Minibinder substitutions against an allophanate hydrolase C-terminal domain-containing protein

The target is an allophanate hydrolase C-terminal domain-containing protein from Actinomycetes.

Target sequence: MVHMFLNGGAMRGGPLHDKLCGAPLVAETRSAPEYRFYSVGDRFPAMDPTDDHGHAVVGEVYDVSLDVLHDSLLPAEPEELELGVIRLADGQPCLAMVLRRNLRGHPSLTDISDLGSWNNYQEITS

Starting binder: DEAAEELSKEELRKLASIATKANFRNIRRTIDELMDGDPELYARYSDEVEEALRNRSRTDLFMLAFFILRYAQEKAEEDEDEDEDE

Predicted structure:
């Protein structure tokens, strides 16, 4: 079992929440203020670590098994994201999907770091 | 090692498969930062991290990250229990 920070469609109420296979919610929290946060073509969000003008990202931490991660969550993740490690606001490290390096600066990205929340962004743009 | 956590052959296979989807540079950077901030973590894992980097083993580095994350979770839980008792 390992903690994973989710910030997009796998959160509660999202279209991919069932991919957690009932993994327990550990916390509603936010990342450390070390990230940019993007909409990728308005299909899904992406965190991207930064040393400059970082923001906190709102999300949910789940206690996931290797089976759930390998068989369910990761197969459902978009190819634009890779598995990484981020810091939560309390400094605790956590698994999370991060933006693939070769997409930094890509025209499909909309910087939503000021909102820091995928659910809020979707509410605004729906 | 000191976590006393052993993974089955099936679990190791899944970790290796997951490692192919991992951002190696992000994980390496984060491990370095965690070890800089935690002398106990550094003492426990630094030799194995250096070996994984020397061998250019993405799988080994991700497996170490997985163990380091679990170590950090267990330590945070221990600290919470101590605070509640006091």
């Amino acid at each position: 079992m390992v903690h994973m920070f989710l910030n997009g469609g796998a959160m509660r109420g999202g279209p991919l929440h069932d991919k957690l296979c009932g993994a327990p919610l550990v916390a509603e929290t936010r990342s450390a203020p070390e990230y940019r946060f993007y909409s990728v073509g308005d299909r899904f969000p992406a965190m991207d670590p930064t040393d400059d003008h970082g923001h906190a990202v709102v999300g949910e931490v789940y206690d996931v098994s290797l089976d759930v991660l390998h068989d369910s969550l990761l197969p459902a993740e978009p190819e634009e994201l890779e598995l990484g490690v981020i810091r939560l606001a309390d400094g605790q490290p956590c698994l999370a999907m991060v933006l693939r390096r070769n997409l930094r600066g890509h025209p499909s990205l909309t910087d939503i770091s000021d909102l820091g929340s995928w659910n809020n962004y979707q509410e605004i743009t729906s | 090692d000191e976590a006393a956590e052993e993974l089955s052959k099936e679990e190791l296979r899944k970790l290796a498969s997951i490692a192919t989807k991992a951002n190696f540079r992000n994980i390496r950077r984060t491990i370095d930062e965690l070890m800089d901030g935690d002398p106990e973590l550094y003492a426990r894992y630094s030799d194995e991290v250096e070996e994984a980097l020397r061998n250019r083993s993405r799988t080994d580095l991700f497996m170490l990250a997985f163990f380091i994350l679990r170590y950090a979770q267990e330590k945070a839980e221990e600290d919470e229990d101590e605070d509640e008792d006091e």

Nothing here is measured; every structure and outcome is a prediction.

Candidate 1 — binder substitutions A22V and N26Y: a predicted regression from the incumbent, the best design so far. In the loop after helix 1, V22 gains contact with target L83. On helix 2, Y26 reaches target P49, V98 and R104 but gives up the asparagine's hydrogen bond to the target V85 backbone. Binder A72 also leaves target P93. The lost bond may matter, though the substitutions cannot be separated here.

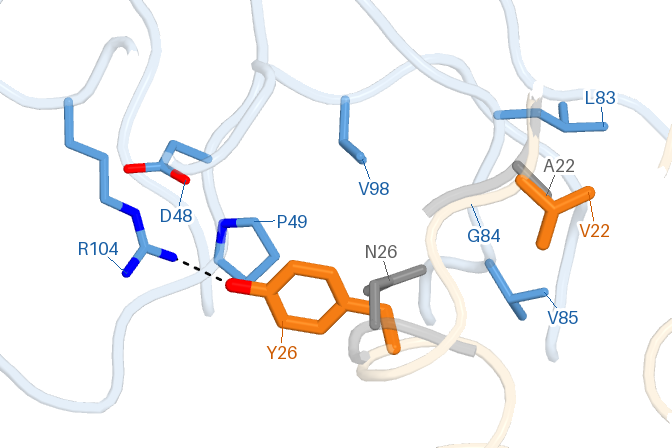
N26Y and A22V near target P49, L83, V85, V98 and R104, with old side chains gray, new ones orange and target residues blue. Here and below, any dashes link polar atoms that lie close in one sampled model; some don't hold up in repeat predictions, and the text doesn't count them.

It seems that N23Y, placed in the incumbent, is strongly unfavorable to predicted binding. Loop residue N23 hydrogen-bonds to target E82 and pairs backbone to backbone with target L83. With tyrosine, no reliable complex emerges, which suggests that this spot needs asparagine's compact, polar shape.

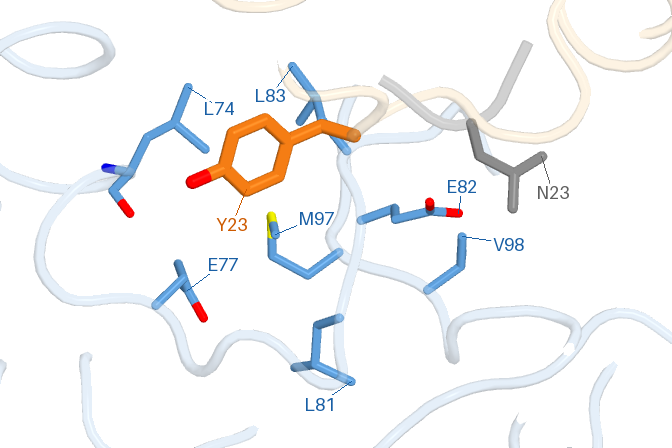
N23Y overlaid on the earlier pose, near target L81, E82 and L83.

As for R25D, the binder is predicted to bind about as well as before. On helix 2, R25 lies against the like-charged target R101, and aspartate turns that pairing into a salt bridge. Solvent may screen these charges enough that the reversal counts for little. R25 stays.

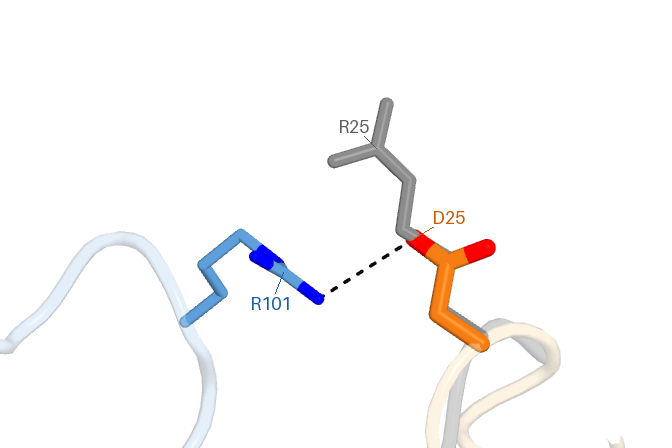
R25D beside target R101.

Candidate 4 — L15E and I27M: a large predicted regression, with no dependable placement on the target. L15 on helix 1 rests against target L66, while I27 on helix 2 only grazes target L83 to V85. A charge against leucine is a plausible cost, but the methionine could also contribute.

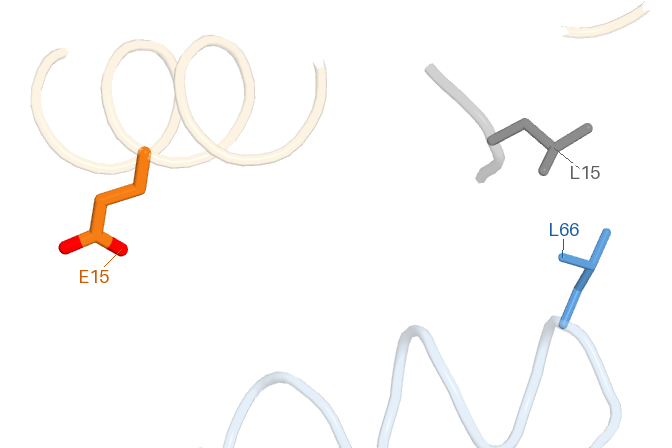
L15E overlaid on the earlier pose, beside target L66.

It seems that N23Y, R25E and F66D together are strongly unfavorable to modelled binding. No convincing complex forms. N23Y already does this alone, so little can be learned about the charge reversal beside target R101, or about replacing the helix 4 phenylalanine that covers target V2.

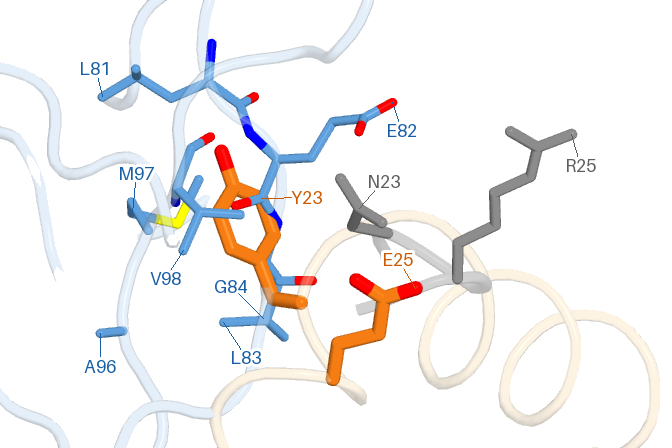
N23Y and R25E overlaid on the earlier pose, with target E82, L83 and V98.

As for K14M, S17P and R70E, the binder ends up with much weaker predicted binding. On helix 1, M14 touches target L66 and H70 but forfeits the lysine's salt bridges to target D67 and D71. P17 loses the serine's hydrogen bond to target H70 and may strain the helix. Binder position 70 only brushes target M1 either way, while binder Q73 loses its bond to the target H3 backbone. The helix 1 changes are the likelier causes.

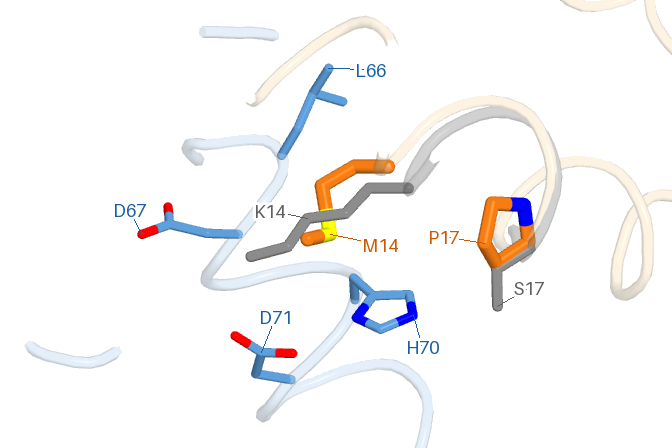
K14M and S17P near target L66, D67, H70 and D71.

Candidate 7 — I18M and I31L: a predicted improvement on the incumbent. M18 on helix 1 keeps contact with target L69, H70 and L74 but leaves target L66, which binder L7 now reaches. Position 31 on helix 2 has no lasting target contact with either residue, yet nearby binder N26 and I27 gain contact with target V98 and G84, respectively. Flexible methionine or internal repacking may seat the helices better. Both substitutions carry forward.

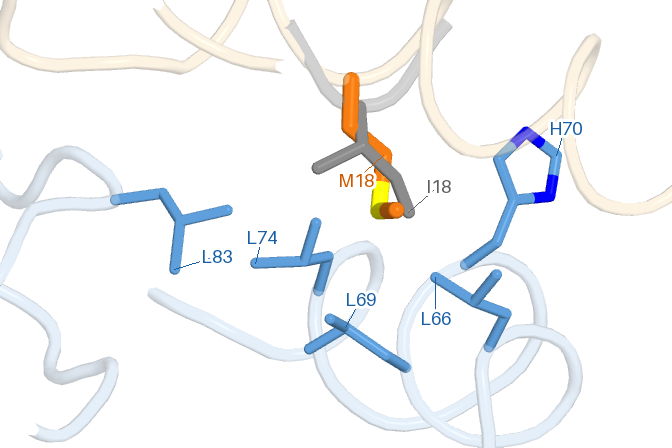
I18M among target L66, L69, H70 and L74.

It seems that E5K, K14L and A72R together are strongly unfavorable to predicted binding, leaving no trustworthy pose. E5 has no persistent target contact. Leucine at 14 cannot make the salt bridges to target D67 and D71, and arginine at 72 adds bulk where an alanine on helix 4 meets target P93. Either could disrupt the interface.

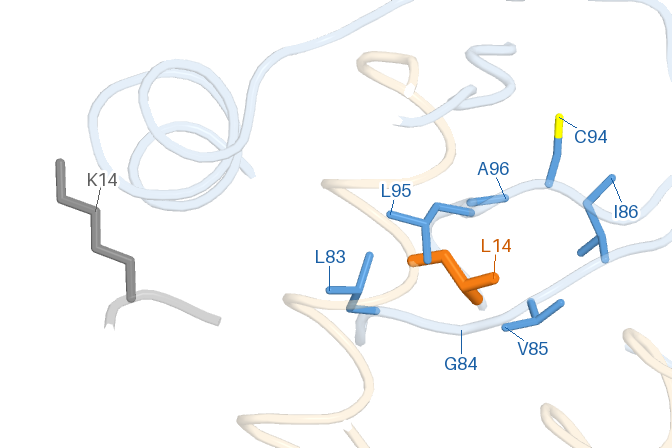
K14L overlaid on the earlier pose, with target L83 to I86 and C94 to A96.

As for S17R, N26D and T30S, the binder is expected to bind worse. R17 preserves the hydrogen bond to target H70, and S30 on helix 2 preserves the one to the target V85 backbone. D26 loses its own bond to that backbone and its contact with target V98, gaining a salt bridge to target R101 but approaching the like-charged target E82. Binder L15 also leaves target L66. As with tyrosine, the missing backbone bond at 26 is a reasonable suspect.

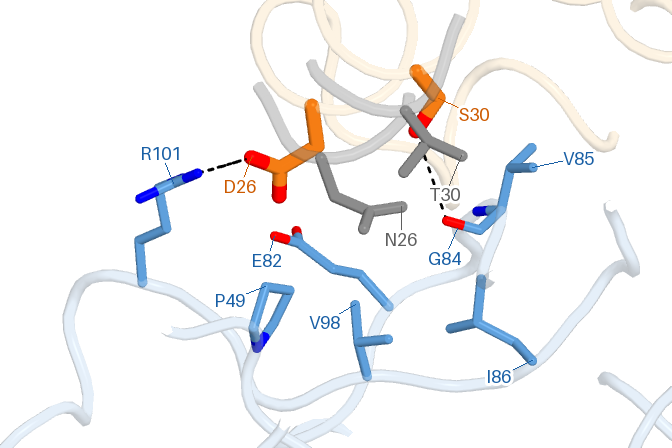
N26D and T30S near target E82, V85, V98 and R101.

Candidate 10 — N23K and L34Q: a large predicted regression, without a credible docked structure. In the incumbent, N23 also touches target V98 and hydrogen-bonds to the target L99 backbone, an arrangement that a long lysine is unlikely to reproduce. Glutamine at 34 adds polarity where helix 2 lies on target R87 and P93, so the loss may be shared.

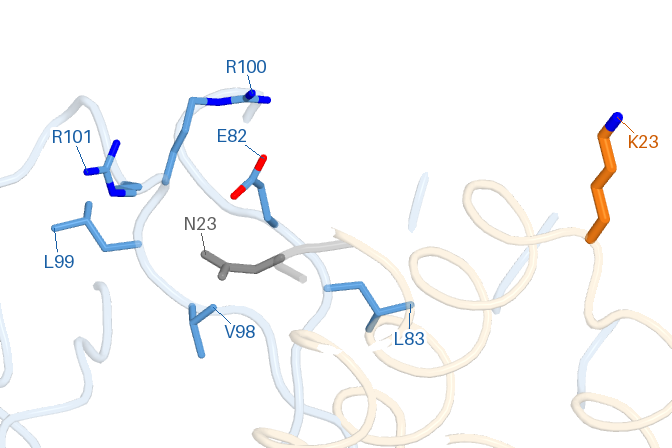
N23K overlaid on the earlier pose, near target E82, L83, V98 and L99.

It seems that L69V is favorable to predicted binding. On helix 4, valine keeps the leucine's contacts with target V2, V85, P93 and C94 but no longer reaches target L95. Binder R29, T30 and R70 gain contacts with target P49, I86 and V2, respectively, while binder L7 leaves target L66. The shorter hydrophobic side chain may let the helices settle closer to the target's strands. This becomes the incumbent.

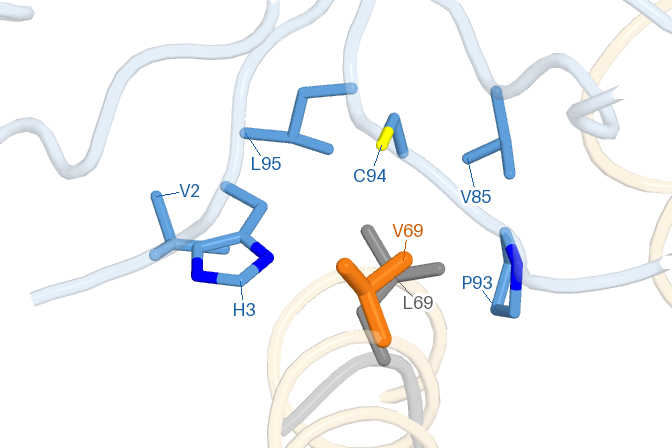
L69V among target V2, V85, P93, C94 and L95.

As for R25G, predicted binding ends up about where it was. Glycine removes the like-charge pairing with target R101 and nearly all contact with it. Together with R25D, this suggests that the side chain at 25 contributes little. The incumbent stands.

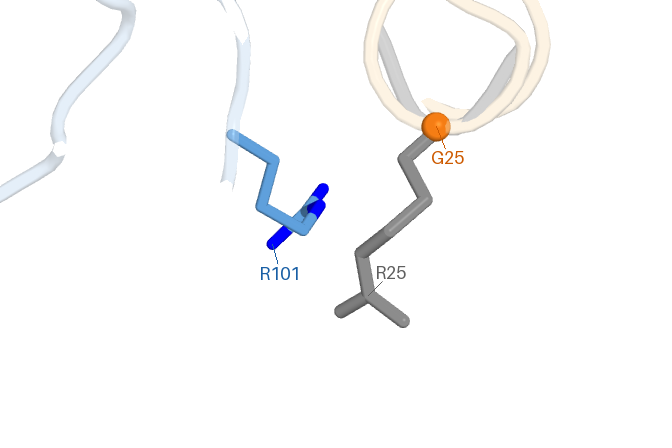
R25G beside target R101.

Candidate 13 — K21R, F66Y and Q73S: a predicted improvement on the incumbent. On helix 1, R21 keeps the contact with target L74 and the backbone pairing with target L83, and adds hydrogen bonds to the backbones of target L74 and L81. Arginine's guanidinium group is well suited to bridging backbone carbonyls. On helix 4, Y66 extends from target V2 to target L66 and L95, and S73 keeps the bond to the target H3 backbone while also touching V2. Binder V69 now reaches target L95 too. All three carry forward, with their individual shares unknown.

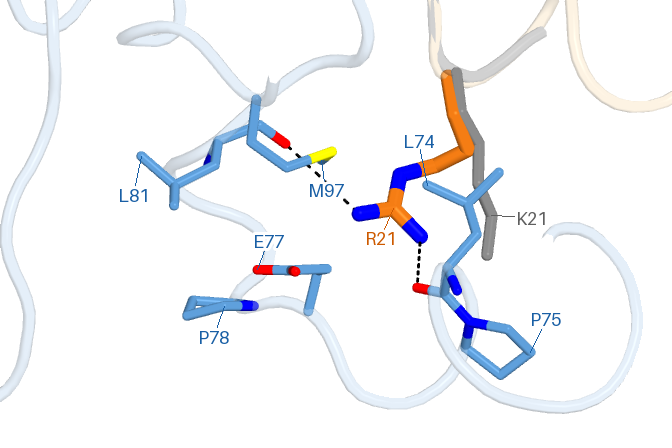
K21R near target L74, P78 and L81.

It seems that A22V with E33M is inconsequential for modelled binding. V22 again contacts target L83. On helix 2, M33 lies against target E34 and R87, shedding both a repulsion from E34 and a salt bridge with R87, changes that may cancel. Neither is kept. The tolerance of valine here points tentatively to N26Y as the cost in candidate 1.

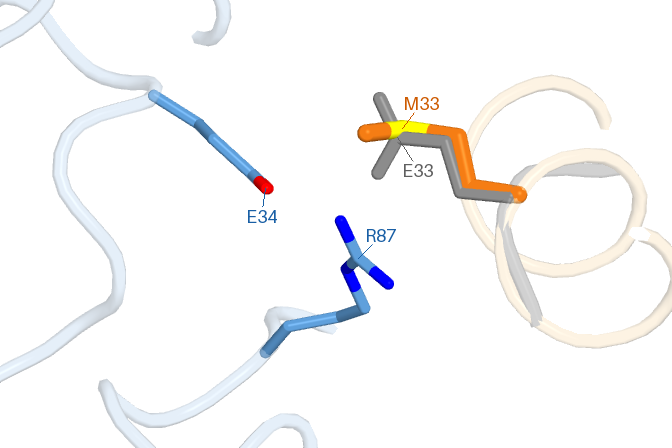
E33M beside target E34 and R87.

As for N23P, the binder is predicted to bind far worse. Proline still touches target E82, but the hydrogen bonds to target E82, L83 and L99 all vanish, as does the contact with target V98. Binder R21 also loses its bond to the target L74 backbone. Proline has neither a polar side chain nor a backbone NH, so this single substitution supports a need for hydrogen bonding as well as compactness at 23.

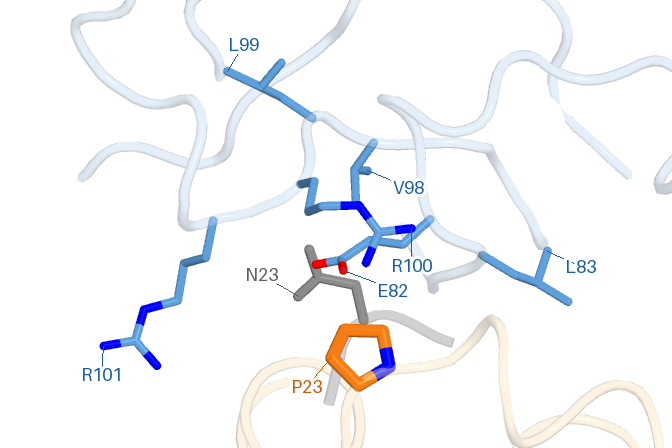
N23P near target E82, L83, V98 and L99.

Candidate 16 — G37E: essentially no predicted change from the incumbent. On helix 2, glycine makes no sustained target contact, whereas glutamate forms a salt bridge with target R87. Binder E33 already pairs with that arginine, so another partner may add little. G37 stays.

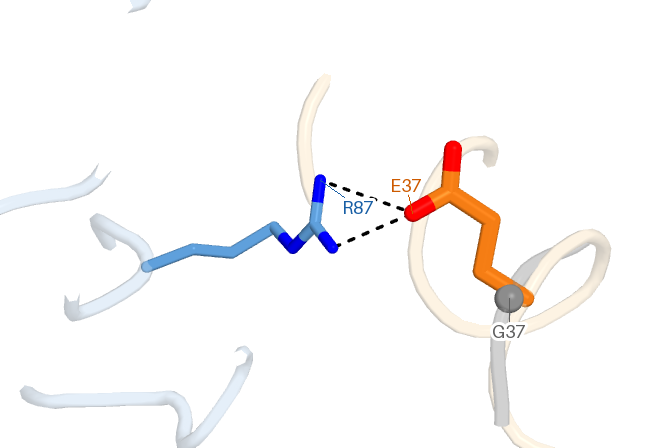
G37E beside target R87.

It seems that A22K, I27L and Y66W together are strongly unfavorable to predicted binding. The complex has no reliable arrangement. A22 skims target E82 and L83, I27 sits on target G84, and Y66 fits against target V2, L66 and L95. Tryptophan may be too large for that space, but the other substitutions flank the sensitive region around binder N23 and could also be responsible.

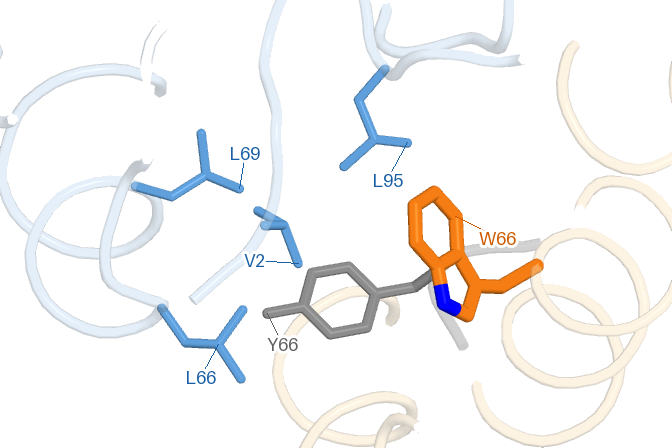
Y66W near target V2, L66, L69 and L95.

As for K14M and Y66A, the binder ends up with weaker predicted binding. M14 lies against target L66, D67 and H70 without the salt bridges. A66 hardly reaches target V2 and leaves target L66 and L95. Binder N23 also loses its bond to the target L99 backbone. Lost charge pairing and lost hydrophobic cover both plausibly contribute.

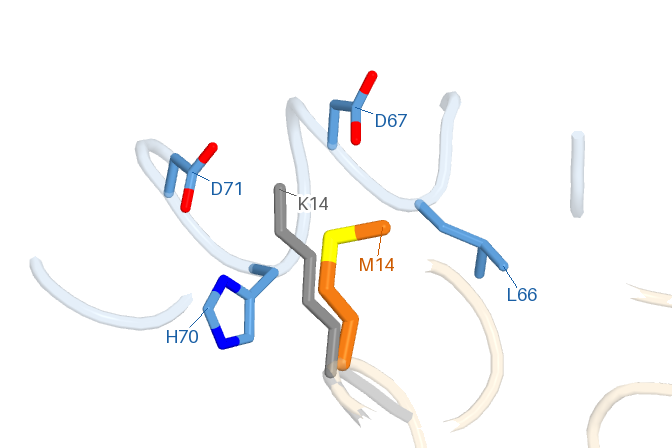
K14M near target L66, D67, H70 and D71.

Candidate 19 — N23F, Y66E and E77I: a large predicted regression, with no convincing bound pose. Phenylalanine cannot supply the side-chain hydrogen bonds of N23, and glutamate at 66 brings charge to a hydrophobic patch. Isoleucine at 77 on helix 4 removes the group that hydrogen-bonds to target H3, along with a like charge near target D63. The other results at 23 suggest that N23F could be enough, but it is not isolated.

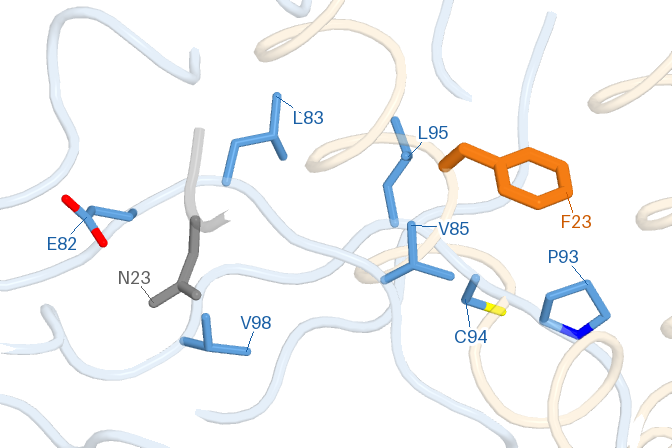
N23F overlaid on the earlier pose, with target E82, L83, V85 and V98.

The best design overall is candidate 13, carrying I18M, K21R, I31L, F66Y, L69V and Q73S. It is predicted to bind far better than the starting design, with a confidently modelled interface.

Final binder: DEAAEELSKEELRKLASMATRANFRNIRRTLDELMDGDPELYARYSDEVEEALRNRSRTDLFMLAYFIVRYASEKAEEDEDEDEDE

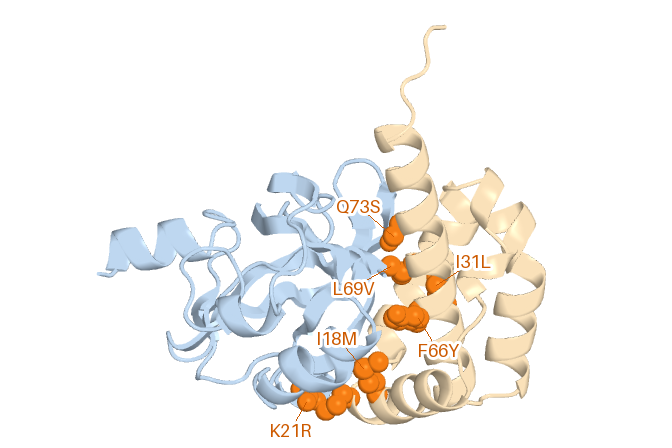
The final complex, with the target pale blue, the binder pale orange and side chains that differ from the start as orange spheres.

The predictions favor a binder that hydrogen-bonds along the target's strand from L81 to V85. Asparagine at binder position 23 is the clearest requirement: tyrosine and proline each bring a large loss alone, and no candidate with another residue there holds up. Around it, the favored design uses R21 to reach the backbones of target L74 and L81, and N26 and T30 to bond to that of target V85.

On either side, the predictions favor hydrophobic side chains of suitable size. Binder L15 covers target L66, and M18 lies against target L69, H70 and L74. On helix 4, valine at 69 outperforms leucine against target V2, V85 and P93, with Y66 covering target V2, L66 and L95 and a small S73 beside target H3. Among the charges, binder K14 facing target D67 and D71 appears worth keeping. Apart from positions 23 and 69, these preferences rest on combined substitutions or modelled contacts and are less certain.

The predictions argue against replacing N23 and, more tentatively, against replacing N26, neutralizing K14, putting proline in helix 1, placing acids at binder positions 15 or 66, or departing far from tyrosine's size at 66. New salt bridges from binder positions 25 and 37 to target R101 and R87 bring no clear predicted gain.